The target is the RNA 2',3'-cyclic phosphodiesterase of a Verrucomicrobiota bacterium.

Target sequence: MTKRLFVAIDLPESTRQLLASLDPHVRGVRWIDPAQMHLTLAFFDDVADDTELALREKLGAIKFGAFFLPVVGVGTFSAKGAPKIIWIGVGKAHPHLFQIYKRVQEAALAVGLEPELRPWHPHITIARCMPVAP

Starting binder sequence: MRRRVLLEDRLGNRLERVEFDDGRQALDIYAVEDYFDERTGRRKRRRRHVRLIAERDRDGDSGIVRVEDDEIEEEDIR

Computed backbone of the complex, before any changes:
């Protein structure tokens, strides 16, 4: 059996509270629960159970210290020509953040997962866009 | 038409709630992205405006009924 996995950094409570306060209360724009907000490092489809176990072991060996991430930037991510999410950026990429990202990619490659070839754009998803039902 | 700025940063990124006189709502997203253009070897700035338009009704059934999405300009910033 396979599953869908993601690797993410949790956000400080103050950051989650700030992002929650931005909710415009526009119908069809569903704000993310602040407890679910995170910064995604990697996303993998179709991961087998034994691959997941090996990945978790590799990820557990990654060490990093605390660092600061500014919350700067906003955008959307689209699918099929329509915006599906709204995200907040983290400004200039912090060197420690890129180091963590690189080690996550190395861990994925080591267990046979495909490397991400697209440029990484660190972001925090804050809302989902819900189209009107027909 | 009424507007309310929800977020604006020093780079010009902005979220803005809009309410039209007919009761429709919109969320305006003004995005500014600085990037390195490998083709020219220069740092550039891309600006994008996305408007998510929703109809407001008394039953609360409305969602996003129309999306307007424009990439406004690109400029060198080196």

Every structure and binding outcome here is predicted by computer rather than measured.

## Step 1: Position 15

For Leu15His, the model predicts impaired binding. Leu15, on the binder's second strand, only grazes the target's Trp31 and Val74, and the variant has no reliable pose. A polar ring may sit poorly beside these nonpolar groups. We keep the starting design.

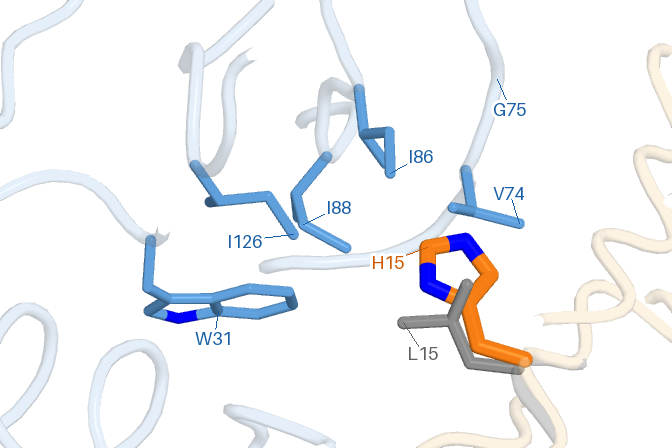
Leu15His overlaid on the earlier pose near Trp31 and Val74, with the old side chain gray, the new one orange and target residues blue. Only one of the repeated predictions is pictured each time, with dashes for its possible hydrogen bonds; only those that persist from model to model count as bonds in the text.

## Step 2: Positions 17 and 27

Next come Arg17Glu and Leu27Gly, and the predicted hold is far looser. Arg17 hydrogen-bonds to the backbone of the target's Pro24, while Leu27 rests against the target's Pro24 and Val29. Glutamate cannot donate that bond, and glycine has no side chain to pack. Either loss could explain why the model cannot place this variant with confidence.

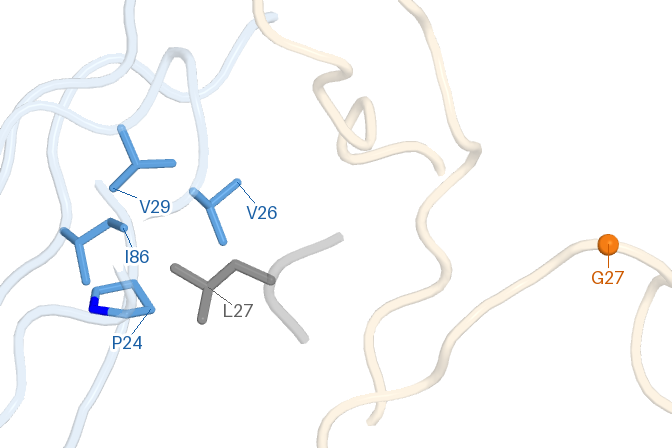
Leu27Gly overlaid on the earlier pose, near the target's Pro24, Val26 and Val29.

## Step 3: Position 15

In this binder, Leu15Val is expected to reduce binding sharply. Again, no dependable pose emerges. Valine is nonpolar but shorter, so leucine's reach toward the target's Trp31 and Val74 may matter along with its greasiness.

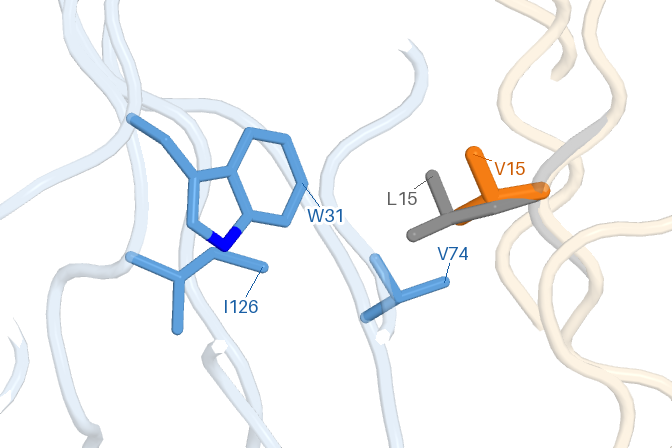
Leu15Val overlaid on the earlier pose, near the target's Trp31 and Val74.

## Step 4: Positions 9 and 29

Should we make Asp9Met and Ile29Asn, predicted recognition deteriorates greatly, and the pose becomes uncertain. Asp9 hydrogen-bonds to the backbone of the target's Gly73, and Ile29 packs against the target's Val74 and Ile86. We have removed a hydrogen-bonding group and put an amide on a hydrophobic patch, and cannot yet separate the two.

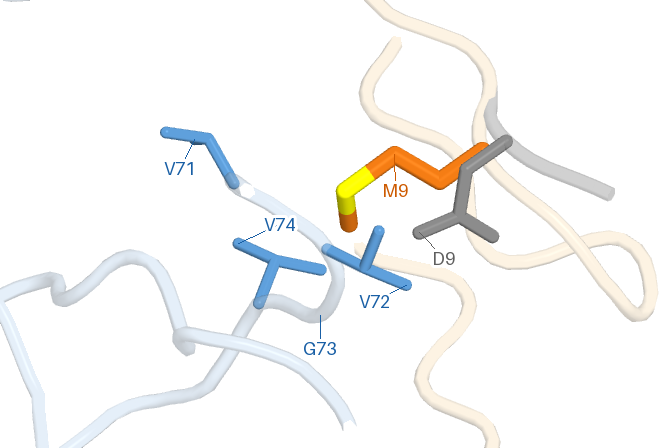
Asp9Met overlaid on the earlier pose, beside target residues Val71 to Val74.

## Step 5: Position 9

For Asp9Met alone, the model gives essentially unaltered binding. Methionine gives up the hydrogen bond but lies along the target's Val71 to Val74, perhaps a fair exchange. That points to Ile29Asn, alone or in combination, as the trouble in the previous step. The starting design remains the best so far.

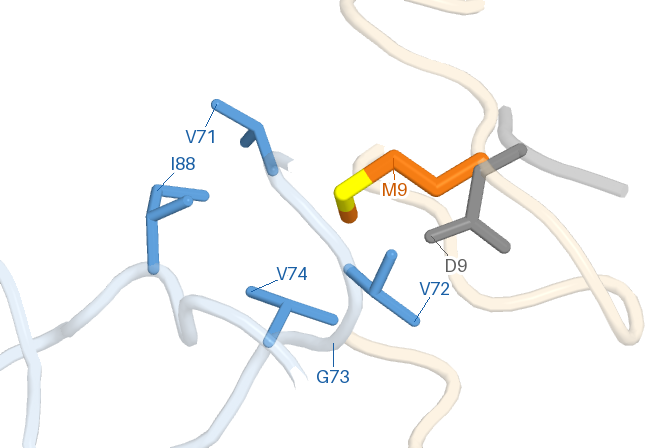
Asp9Met beside the target's Val71, Val72, Gly73 and Val74.

## Step 6: Positions 64 and 66

Now we make Ile64Val and Arg66Tyr, on the fifth strand, and the predicted hold is far tighter. Like isoleucine, Val64 touches the target's Gly28 and forms a backbone hydrogen bond with its Met130. Arg66 has no stable contact, whereas Tyr66 hydrogen-bonds to the target's Gly81 backbone and packs against its Ala82 and Pro83. A ring with a polar tip plausibly suits that surface, though neither substitution is tested alone. We carry both forward.

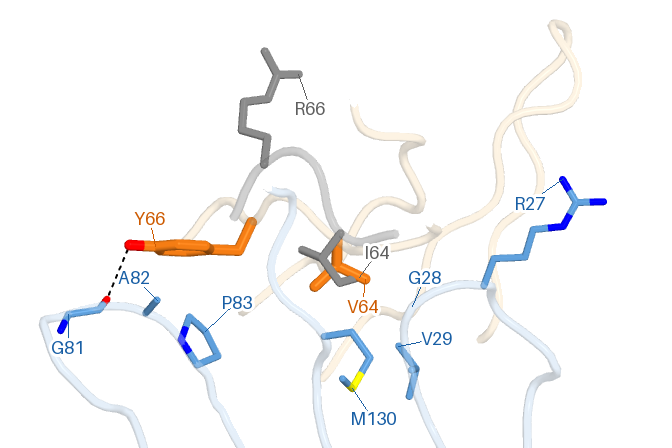
Ile64Val and Arg66Tyr, with the target's Gly28, Gly81, Ala82, Pro83 and Met130.

## Step 7: Position 7

In this binder, Leu7Phe is predicted to boost binding. Leucine, on the first strand, reaches only the target's Leu22, while phenylalanine also meets its Val71 and Ile88. The larger ring seems to fill this hydrophobic patch better. Elsewhere, the binder's Glu55 gains contact with the target's Val132. This becomes the best design so far, and our new reference.

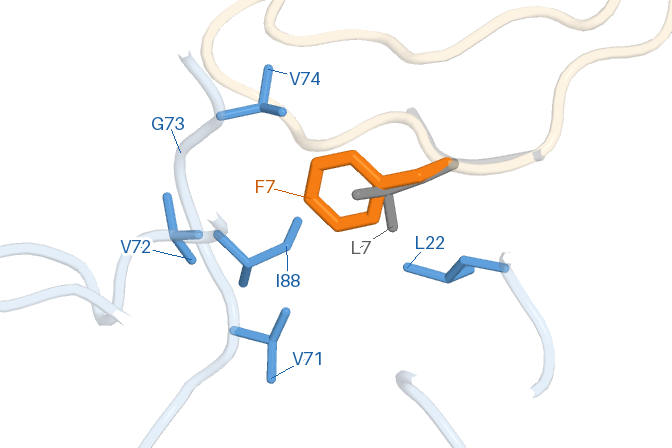
Leu7Phe among the target's Leu22, Val71 and Ile88.

## Step 8: Positions 57 and 68

With Asp57Glu and Glu68Leu, recognition is expected to deteriorate. Asp57 rests on the target's Val132, but the longer glutamate leaves it and merely brushes the target's Arg27. Leu68 loses glutamate's faint contacts around the target's Gly81. Either loss could contribute, and we keep neither substitution.

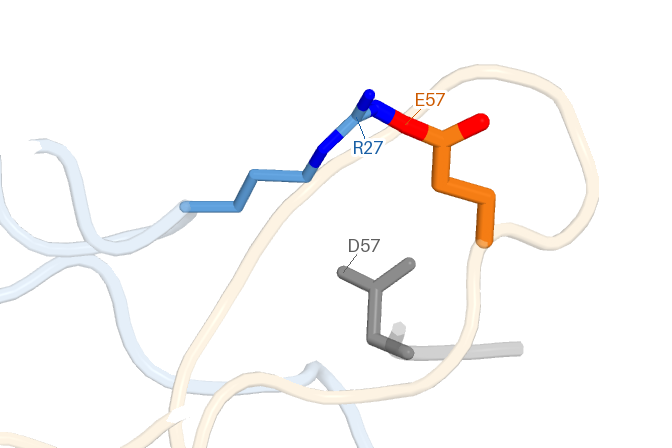
Asp57Glu near the target's Arg27, with the old binder overlaid on the new pose.

## Step 9: Position 17

The model's output for Arg17Tyr is impaired binding. Tyrosine packs against the target's Pro24 and Val26, but arginine's hydrogen bond to the Pro24 backbone is gone. The binder's Asn13 and Leu15 also slip off the target's Val74. A long, flexible hydrogen-bond donor seems better suited to this loop, which also fits step 2.

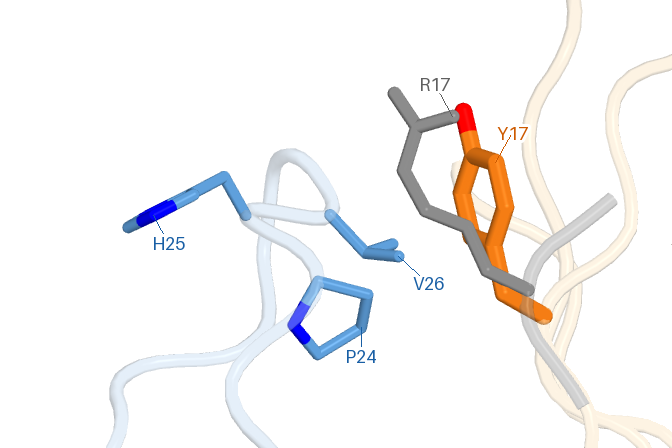
Arg17Tyr beside the target's Pro24, His25 and Val26.

## Step 10: Positions 7 and 30

Here the substitutions are Phe7Asp and Tyr30Phe, and the predicted hold is much looser, with no trustworthy pose. Tyr30 only skims the target's Val74, while Phe7 sits among its Leu22, Val71 and Ile88. Burying a charge there is the likelier problem, though the pair leaves that unproven.

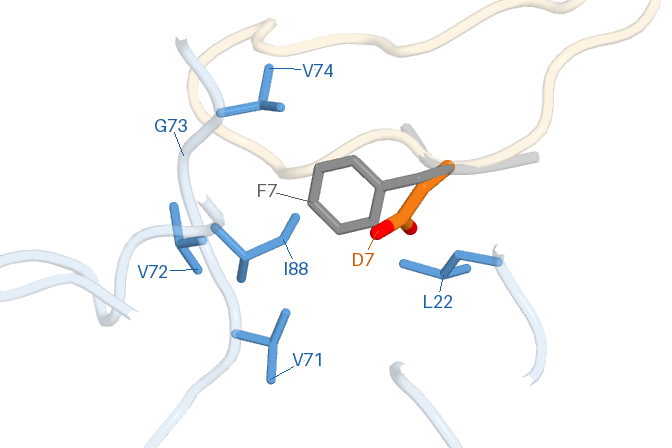
Phe7Asp overlaid on the earlier pose, among the target's Leu22, Val71 and Ile88.

## Step 11: Positions 11 and 62

Together, Leu11Tyr and Ser62Tyr scarcely alter predicted binding. Tyr11, in a loop, rests on the target's Val72 just as leucine does. Tyr62 keeps serine's contact with the target's Arg27 and adds a hydrogen bond to it. Losses elsewhere, including a backbone bond between the binder's Val64 and the target's Val132, may offset that gain. Neither substitution is kept.

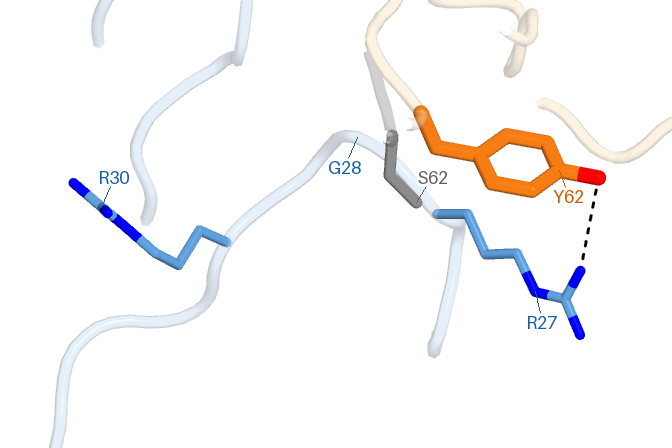
Ser62Tyr near the target's Arg27, Gly28 and Arg30.

## Step 12: Position 56

Should we make Arg56Glu, predicted recognition deteriorates sharply. Arg56, on the fourth strand, lies close to the target's like-charged Arg27, and glutamate turns that encounter into a salt bridge. The binder's Glu55 loses the target's Val132, but that also happens in step 11 without evident cost. The contacts do not explain this result.

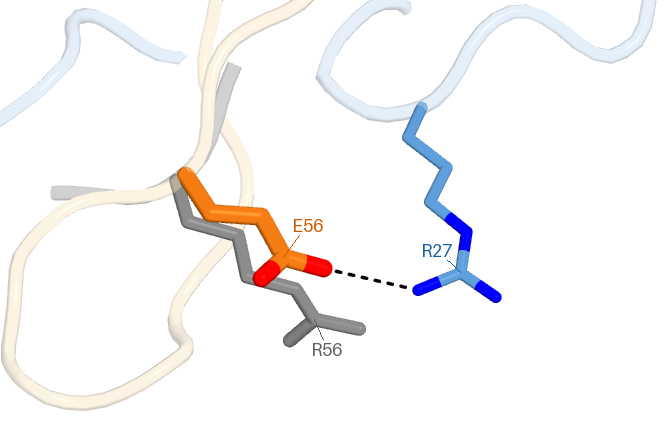
Arg56Glu beside the target's Arg27.

## Step 13: Positions 6 and 29

For Leu6Trp with Ile29Leu, the model gives greatly impaired binding. Trp6 extends leucine's contact with the target's Pro24 to its Leu22 and Asp23. Leu29 stays on the target's Val74 but trades its Ile86 for Gly75. Isoleucine's shape may matter here, as step 4 would allow, or the bulky tryptophan may shift the binder.

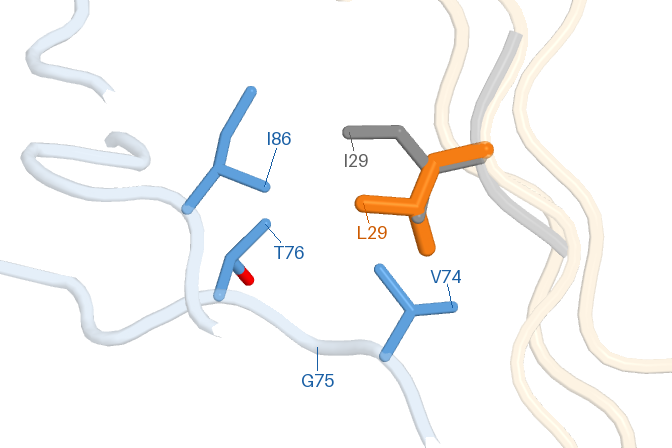
Ile29Leu among the target's Val74, Gly75 and Ile86.

## Step 14: Positions 13 and 26

We try Asn13Phe and Ala26Arg, and the expected hold is far looser. Asn13 lies against the target's Gly73 and Val74, and Ala26 just reaches its Val26. Both replacements are much larger, so crowding is plausible, but without a reliable pose we cannot assign the cause.

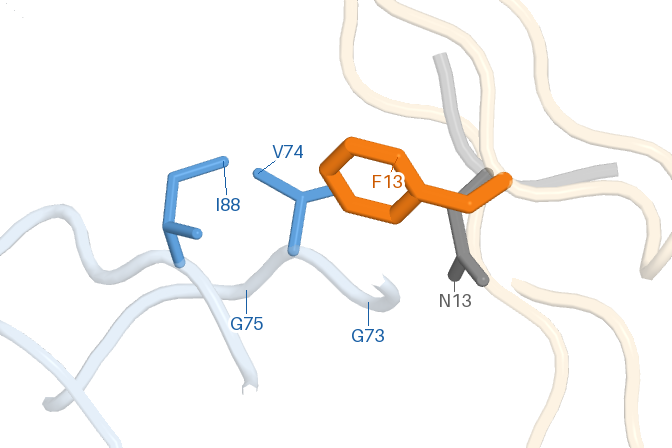
Asn13Phe overlaid on the earlier pose, near the target's Gly73 and Val74.

## Step 15: Position 62

In this binder, Ser62Tyr alone leaves predicted binding about the same. Like serine, tyrosine packs against the target's Arg27, this time without a hydrogen bond. The position appears to tolerate a ring without profiting from it, so serine stays.

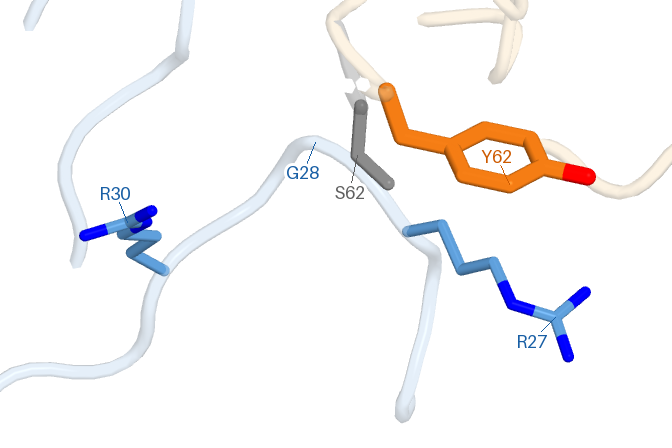
Ser62Tyr next to the target's Arg27 and Gly28.

## Step 16: Position 55

With Glu55Arg, recognition is expected to deteriorate greatly. Glutamate packs against the target's Val132, while arginine finds no lasting partner. The binder's Ala54 and Ser62 also lose the target's Arg27, and its Val64 loses the target's Gly28. Since other variants shed the Val132 contact harmlessly, this wider disturbance, perhaps from the added positive charge, is the likelier cause.

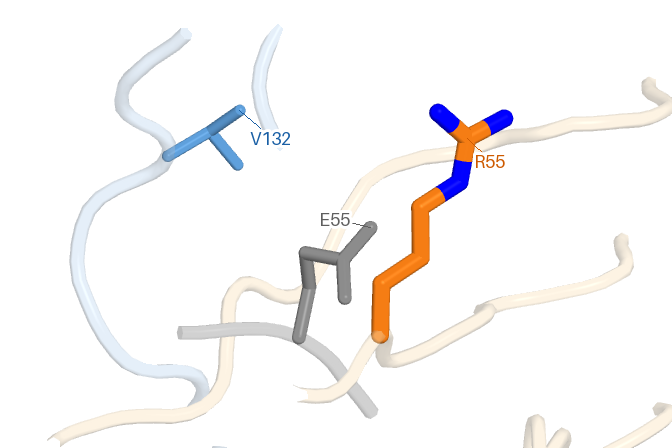
Glu55Arg near the target's Val132.

## Step 17: Positions 30 and 48

The model's output for Tyr30Val with Arg48Tyr is impaired binding. Position 30 skims the target's Val74 either way. Arg48 hydrogen-bonds to the target's Thr76, whereas tyrosine only brushes its Gly75 and Thr76. The lost bond may be responsible, though the substitutions are not separated.

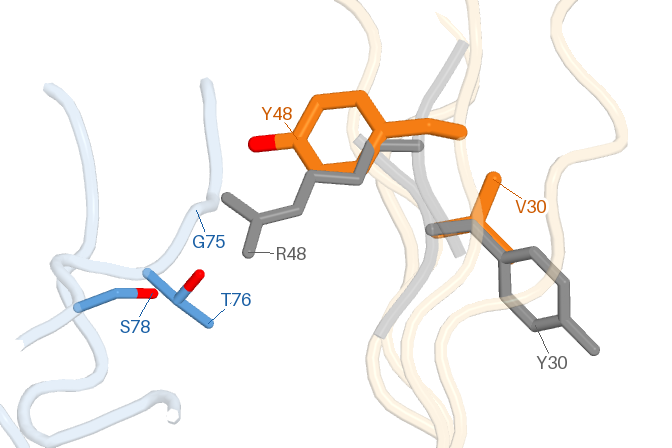
Arg48Tyr and Tyr30Val, with the target's Gly75, Thr76 and Ser78.

## What the predictions favor

The best design overall comes from step 7 and carries Leu7Phe, Ile64Val and Arg66Tyr. Its interface is modelled with confidence, and it is predicted to bind far better than the starting design.

Final sequence: MRRRVLFEDRLGNRLERVEFDDGRQALDIYAVEDYFDERTGRRKRRRRHVRLIAERDRDGDSGVVYVEDDEIEEEDIR

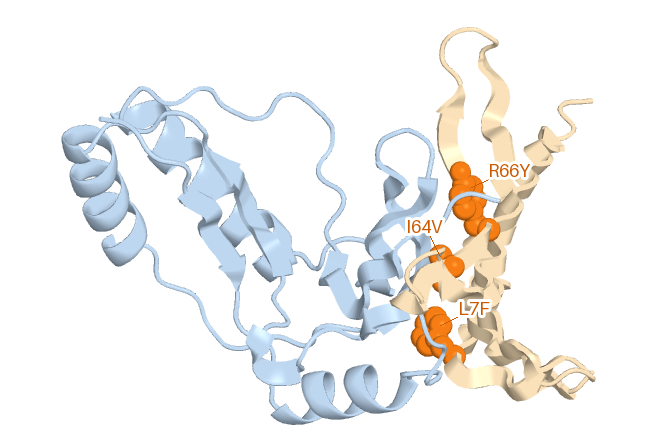
The final complex, with the target pale blue, the binder pale orange and the side chains that differ from the start as orange spheres.

The predictions favor a binder sheet with well-fitted hydrophobic side chains: phenylalanine at 7 for the target's Leu22, Val71 and Ile88, and leucine at 15 beside its Val74. Paired substitutions suggest, less firmly, keeping Ile29 on the target's Val74 and Ile86, and Leu27 on its Pro24.

On the fifth strand, they favor the combination of Val64, backbone-bonded to the target's Met130 and Val132, and Tyr66, against its Gly81 to Pro83. Arginine is preferred at 17, donating a hydrogen bond to the target's Pro24 backbone, and possibly at 48, for its Thr76. Binder positions 9, 11 and 62 tolerate the replacements tried.

The predictions discourage polar or charged groups on the hydrophobic patches, shortening Leu15, and probably added bulk at 13 or 26. They also favor leaving the charges of the binder's Glu55 and Arg56 as they are, even when a reversal offers a salt bridge with the target's Arg27.